Side-chain choices in a minibinder for a DUF3168 domain-containing protein

The target is a DUF3168 domain-containing protein. Its site spans several strands, neighbouring loops and a short helical stretch, mixing hydrophobic and charged side chains.

Target sequence: MSVRENIASNLLSVISAISSPDIIKATRQPFQLDELSDKQYPAVIVQTSEETREDQELGDGARTRIGTIDFVILGFVKGAEVNIDTKRNELITAIETALESDITRSSNALDTEVTSVETDEGTLFPIGGIRMVVRCTYEFQAGTP

Starting binder, a helical chain of 63 residues: GPSPSSAFNRSIALKMLEVVQVLDEESRREAERLAERFIEDGDGNAYFDLIRLYKRGRRALAQ

All structures and binding outcomes here are computed predictions, not measurements. Each design is compared with its parent, the best design so far. Positions refer to the binder, and residues written like E121 are the target's unless marked otherwise.

1. What happens with K to R at position 55, in helix 3, where lysine lies against E121 and forms a salt bridge with it? Prediction: The mutation is predicted to be neutral, so the parent stays. Arginine keeps the bridge and adds a hydrogen bond to the T119 backbone, without evident benefit.

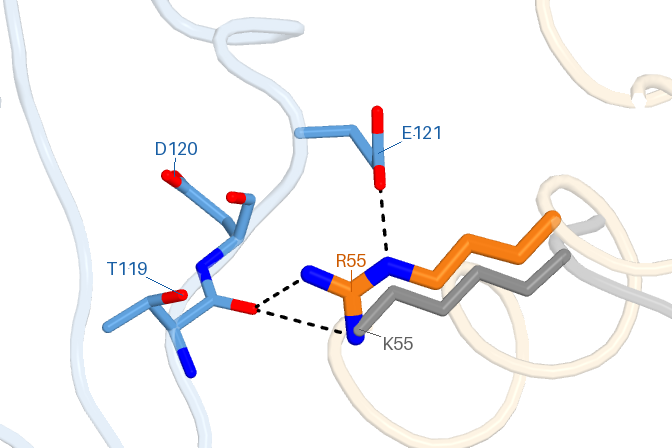
K to R at position 55, with the old side chain gray, the new one orange and target T119, D120 and E121 blue. The close-ups each come from a single predicted structure, whose polar contacts are dashed; the description keeps to bonds found in a majority of the models.

2. In helix 1, isoleucine rests on T123 and L124. How does I to A at position 12 fare? Prediction: Predicted affinity is higher, and this design becomes the parent. Alanine still touches L124, binder F38 joins it there, and binder I51 and Y54 reach E121. Less bulk may let this target loop settle closer.

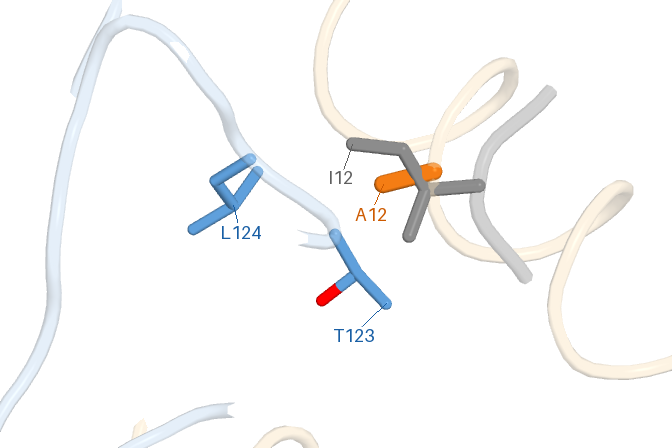
I to A at position 12, beside target T123 and L124.

3. Tyrosine in helix 3 hydrogen-bonds to D120 and T123 and lies against D120 and L124. What does Y to M at position 47 do? Prediction: The predicted effect is negative. Methionine touches F76 and L124 but loses the hydrogen bonds, a likely cost.

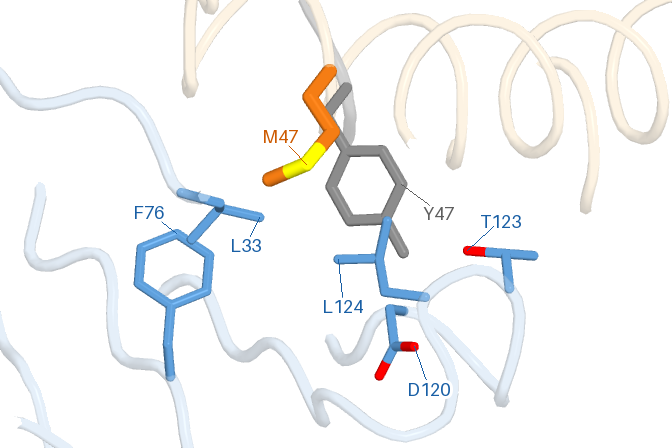
Y to M at position 47, near target F76, D120, T123 and L124.

4. What if K to E at position 55 reverses the charge paired with E121? Prediction: Predicted affinity is about the same, and lysine stays. Glutamate contacts E121 despite their like charges, suggesting that the salt bridge contributes little.

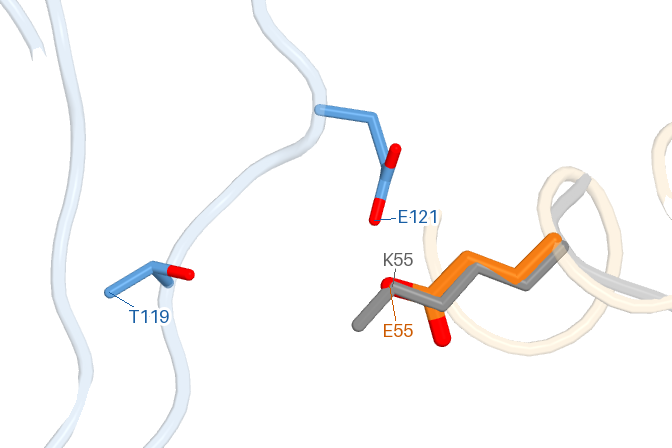
K to E at position 55, near target T119 and E121.

5. Phenylalanine in helix 1 contacts L124, P126 and I127. What follows from F to R at position 8? Prediction: This is a better predicted binder and the new parent. Arginine keeps those contacts, while L33 gains packing from binder F38 and a backbone hydrogen bond with binder G42. The benefit may therefore be indirect.

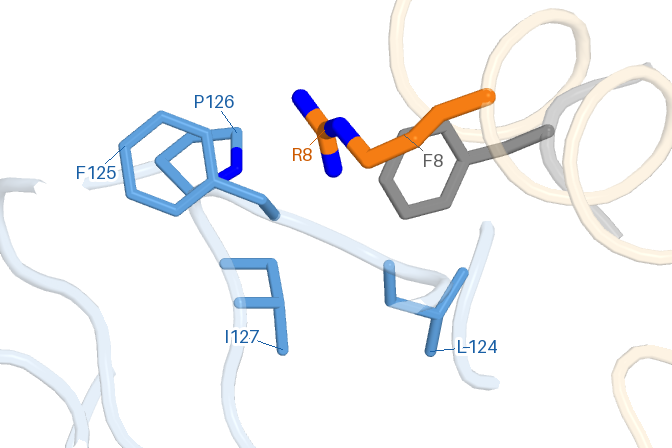
F to R at position 8, beside target L124, P126 and I127.

6. How does F to H at position 38 fare, in helix 2, where the ring sits against L33 and L124? Prediction: Predicted affinity is much lower. Histidine only grazes these leucines, and its smaller, more polar ring probably suits them poorly.

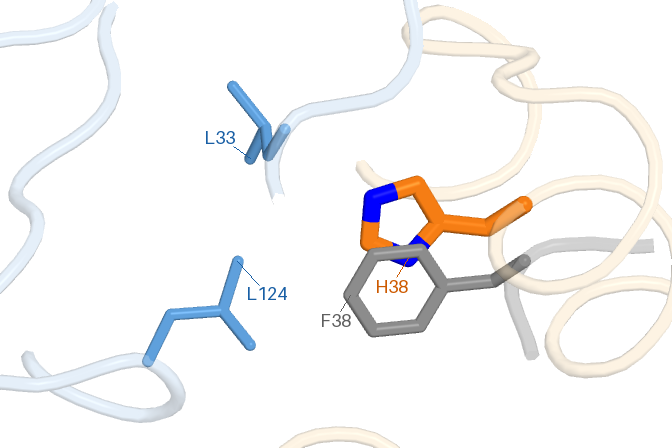
F to H at position 38, beside target L33 and L124.

7. Y to F at position 47 removes the hydroxyl that bonds to D120 and T123. What is the effect? Prediction: The mutation is predicted to be deleterious. The ring still meets D120 and L124, which suggests that the hydroxyl itself matters.

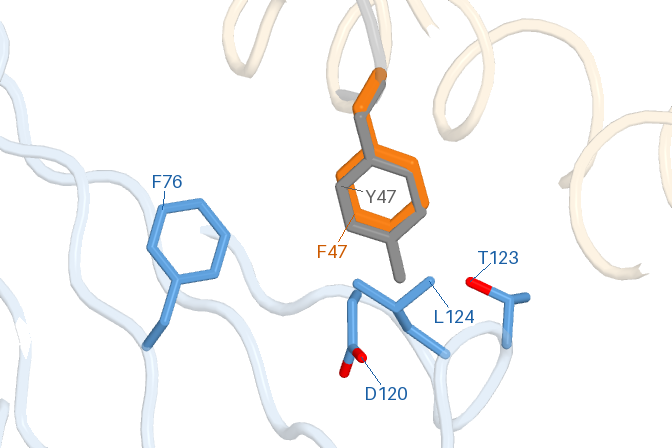
Y to F at position 47, near target D120, T123 and L124.

8. In this parent, lysine pairs with E121 and bonds to the T119 backbone. What does K to H at position 55 do? Prediction: The predicted effect is neutral, and the parent is kept. Histidine hydrogen-bonds to E121 instead, so this position appears tolerant.

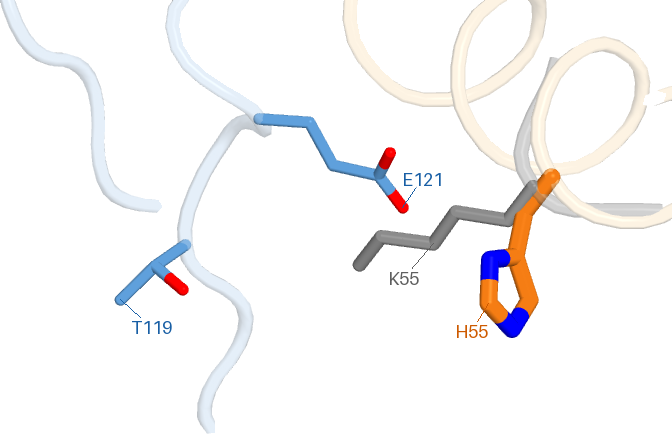
K to H at position 55, near target T119 and E121.

9. What if Y to R at position 47 puts a positive charge where tyrosine bonds to D120 and T123? Prediction: The predicted effect is strongly negative. Arginine forms a salt bridge with D120, bonds to T123 and touches L124, so its own contacts do not explain the drop. Binder F38 and G42 lose their hold on L33, which may contribute.

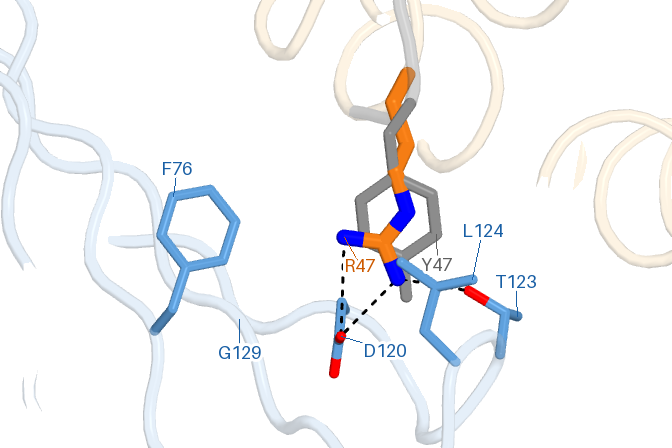
Y to R at position 47, near target D120, T123 and L124.

10. How does I to V at position 39 combine with Y to M at position 47? The helix 2 isoleucine has no stable target contact, while tyrosine engages D120, T123 and L124. Prediction: The design is a far poorer predicted binder. Valine also lacks stable contacts, and methionine meets F76 and L124 without hydrogen bonds. Design 3 implicates methionine, though valine's share is unknown.

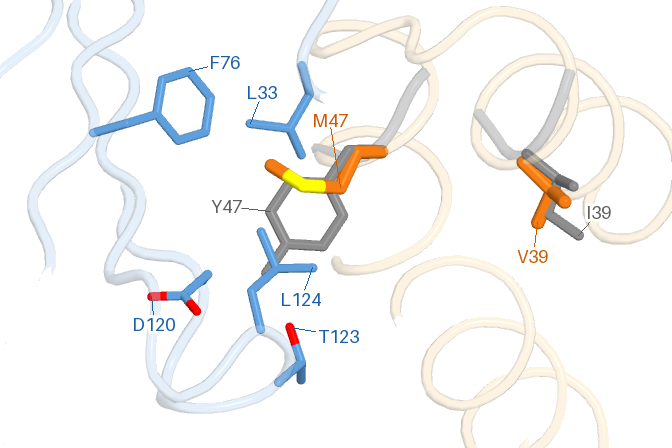
I to V at position 39 and Y to M at position 47, with target L33, F76, D120 and L124.

11. Phenylalanine in helix 3 nestles among L74, F76, E118 to D120 and G129 to R131. What comes of F to D at position 48? Prediction: Predicted affinity is far lower, and no reliable bound arrangement emerges. Burying a carboxylate beside hydrophobic and acidic residues is probably costly.

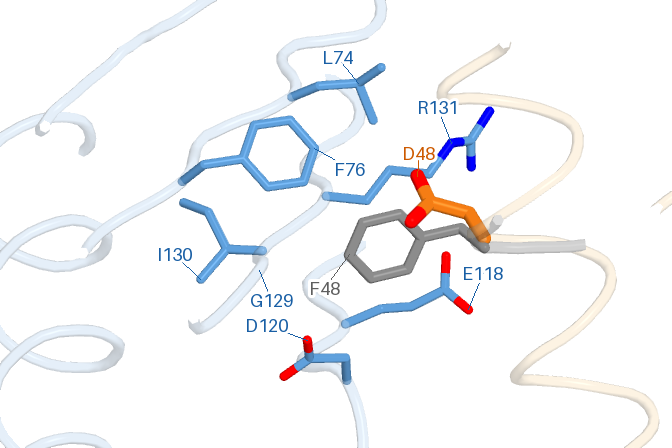
F to D at position 48, overlaid on the parent's pose, with target L74, F76, E118 and D120.

12. What about the opposite charge, F to K at position 48, where the ring's neighbours include E118 and D120? Prediction: This is predicted to be strongly deleterious, and the binder cannot be placed with confidence. Nearby acids apparently cannot compensate for the lost ring.

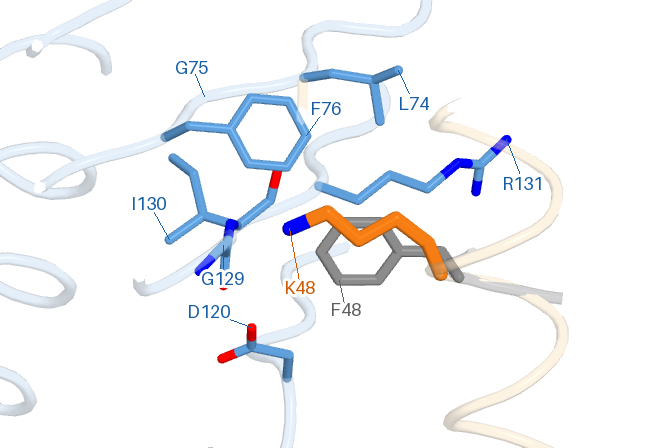
F to K at position 48, overlaid on the parent's pose, with target L74, F76 and R131.

13. What if Y to E at position 47 and F to M at position 48 replace both the tyrosine bonded to D120 and T123 and the ring against L74 and F76? Prediction: The predicted effect is large and negative. Glutamate touches L124 but sits near the like-charged D120, and methionine retains only I130 and R131. Repulsion and lost packing may both contribute.

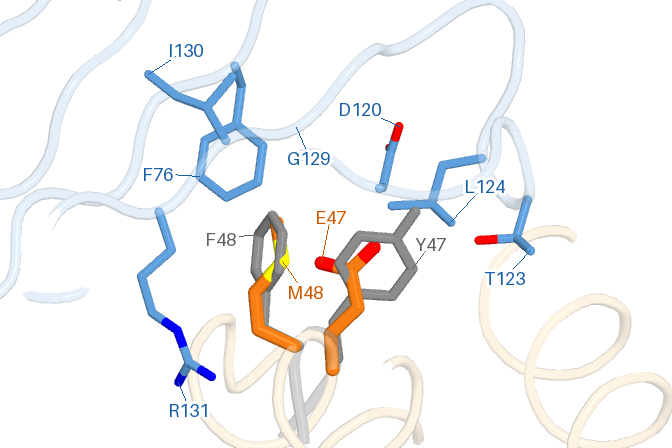
Y to E at position 47 and F to M at position 48, with target D120, L124, I130 and R131.

14. How does an amide compare with tyrosine against D120, T123 and L124, in Y to Q at position 47? Prediction: Predicted affinity is lower. Glutamine merely brushes F76, D120 and L124, and is probably too short to reproduce the hydrogen bonds.

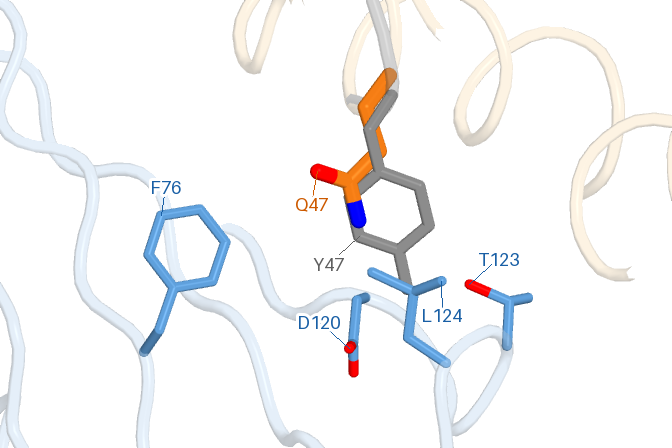
Y to Q at position 47, near target F76, D120 and L124.

15. Y to H at position 47 offers a different polar ring to tyrosine's partners D120, T123 and L124. What results? Prediction: The design is a poorer predicted binder. Histidine keeps only L124, perhaps because it lacks the hydroxyl's reach.

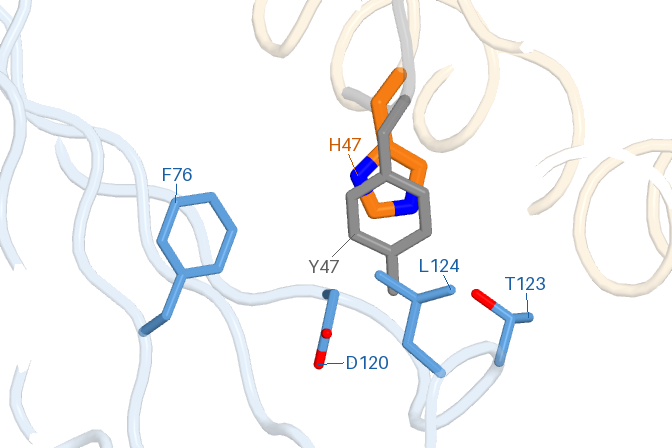
Y to H at position 47, near target D120, T123 and L124.

16. What happens when F to T at position 48 puts a small, uncharged residue in the ring's place by L74, F76 and I130? Prediction: Predicted affinity falls sharply, leaving no dependable model of the complex. Threonine probably leaves much of this pocket empty.

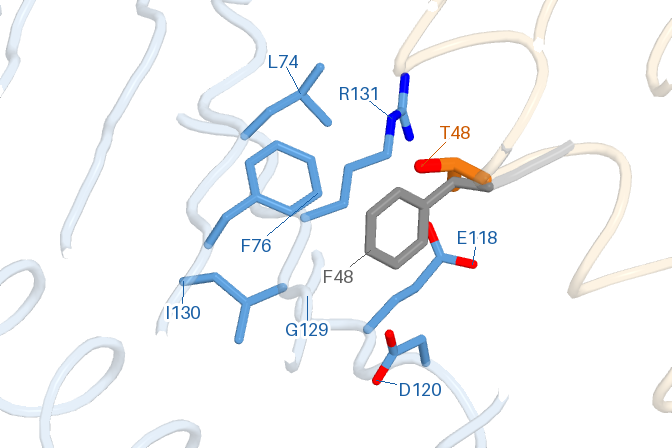
F to T at position 48, overlaid on the parent's pose, with target L74, F76 and I130.

17. With binder R8 present and tyrosine still bonded to D120 and T123, what does Y to M at position 47 do alone? Prediction: It is predicted to be strongly deleterious. Methionine contacts only L124, and binder R8, A12 and F38 also lose packing. The large drop in design 10 thus need not involve valine.

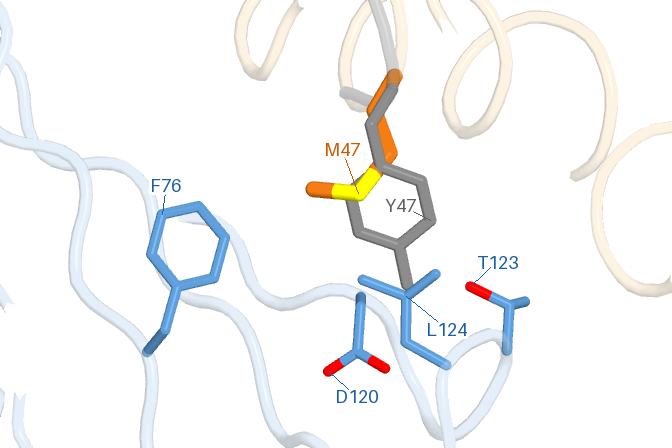
Y to M at position 47, near target D120, T123 and L124.

18. Arginine contacts L124, P126 and I127, while a helix 3 glycine scarcely reaches L33 and L74. How do R to I at position 8 and G to L at position 44 fare together? Prediction: The pair is predicted to be beneficial and is carried forward. Isoleucine only skims D34 and L124, while leucine sits against L33 and F76. Leucine plausibly fills a hydrophobic gap, but neither mutation is tested alone.

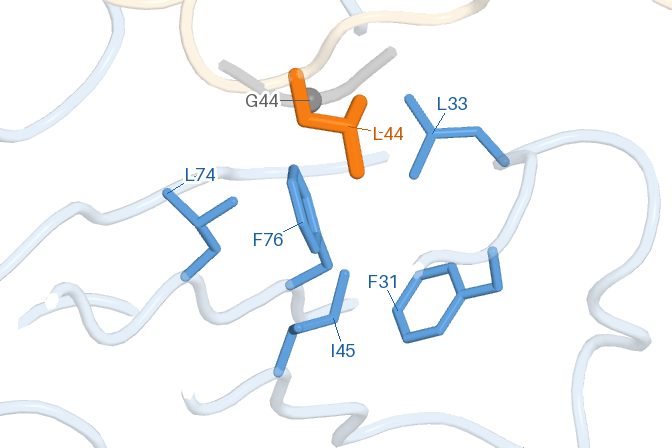
G to L at position 44, near target L33, L74 and F76.

19. Isoleucine lightly touches D34 and L124. What does I to L at position 8 do? Prediction: Predicted affinity is essentially unchanged, so isoleucine stays. Leucine rests on L124, a contact that seems to add little.

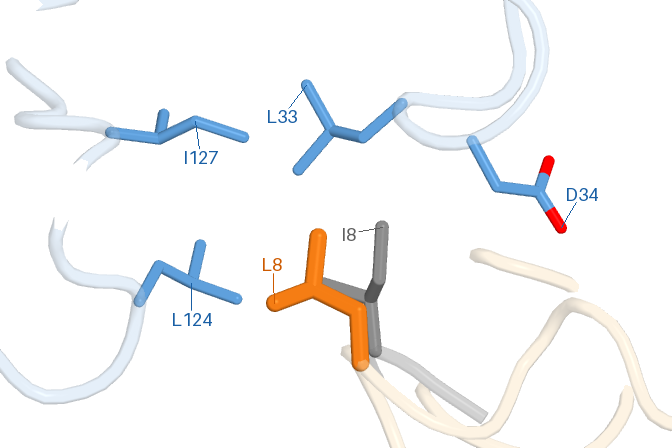
I to L at position 8, near target D34, L124 and I127.

The best overall is design 18, a far better predicted binder than the start, with a confidently modelled interface. It carries F to I at position 8, I to A at position 12 and G to L at position 44.

Final sequence: GPSPSSAINRSAALKMLEVVQVLDEESRREAERLAERFIEDGDLNAYFDLIRLYKRGRRALAQ

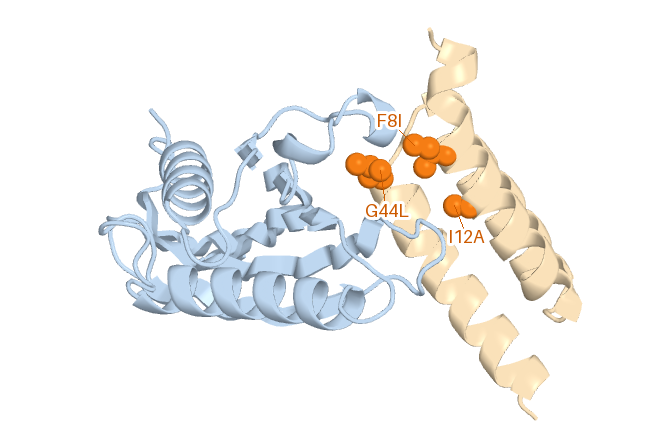
The final complex, with the target pale blue, the binder pale orange and side chains that differ from the start as orange spheres.

The predictions favor an interface carried by helix 3, with phenylalanine at position 48 filling the pocket by L74, F76 and I130, and tyrosine at position 47 bonding to D120 and T123 while covering L124. Every replacement tried at either position lowers predicted affinity, sharply so for charged ones. Around them, binder N45 bonds to Q47 and R131, binder D49 pairs with R131 and binder R52 with E118, although these positions are untested.

The predictions also favor alanine over isoleucine at position 12, phenylalanine over histidine at position 38, and leucine at position 44 together with isoleucine or leucine at position 8. Position 55 accepts either charge. The main things to avoid are losing the tyrosine hydroxyl and putting small or charged residues in the phenylalanine pocket.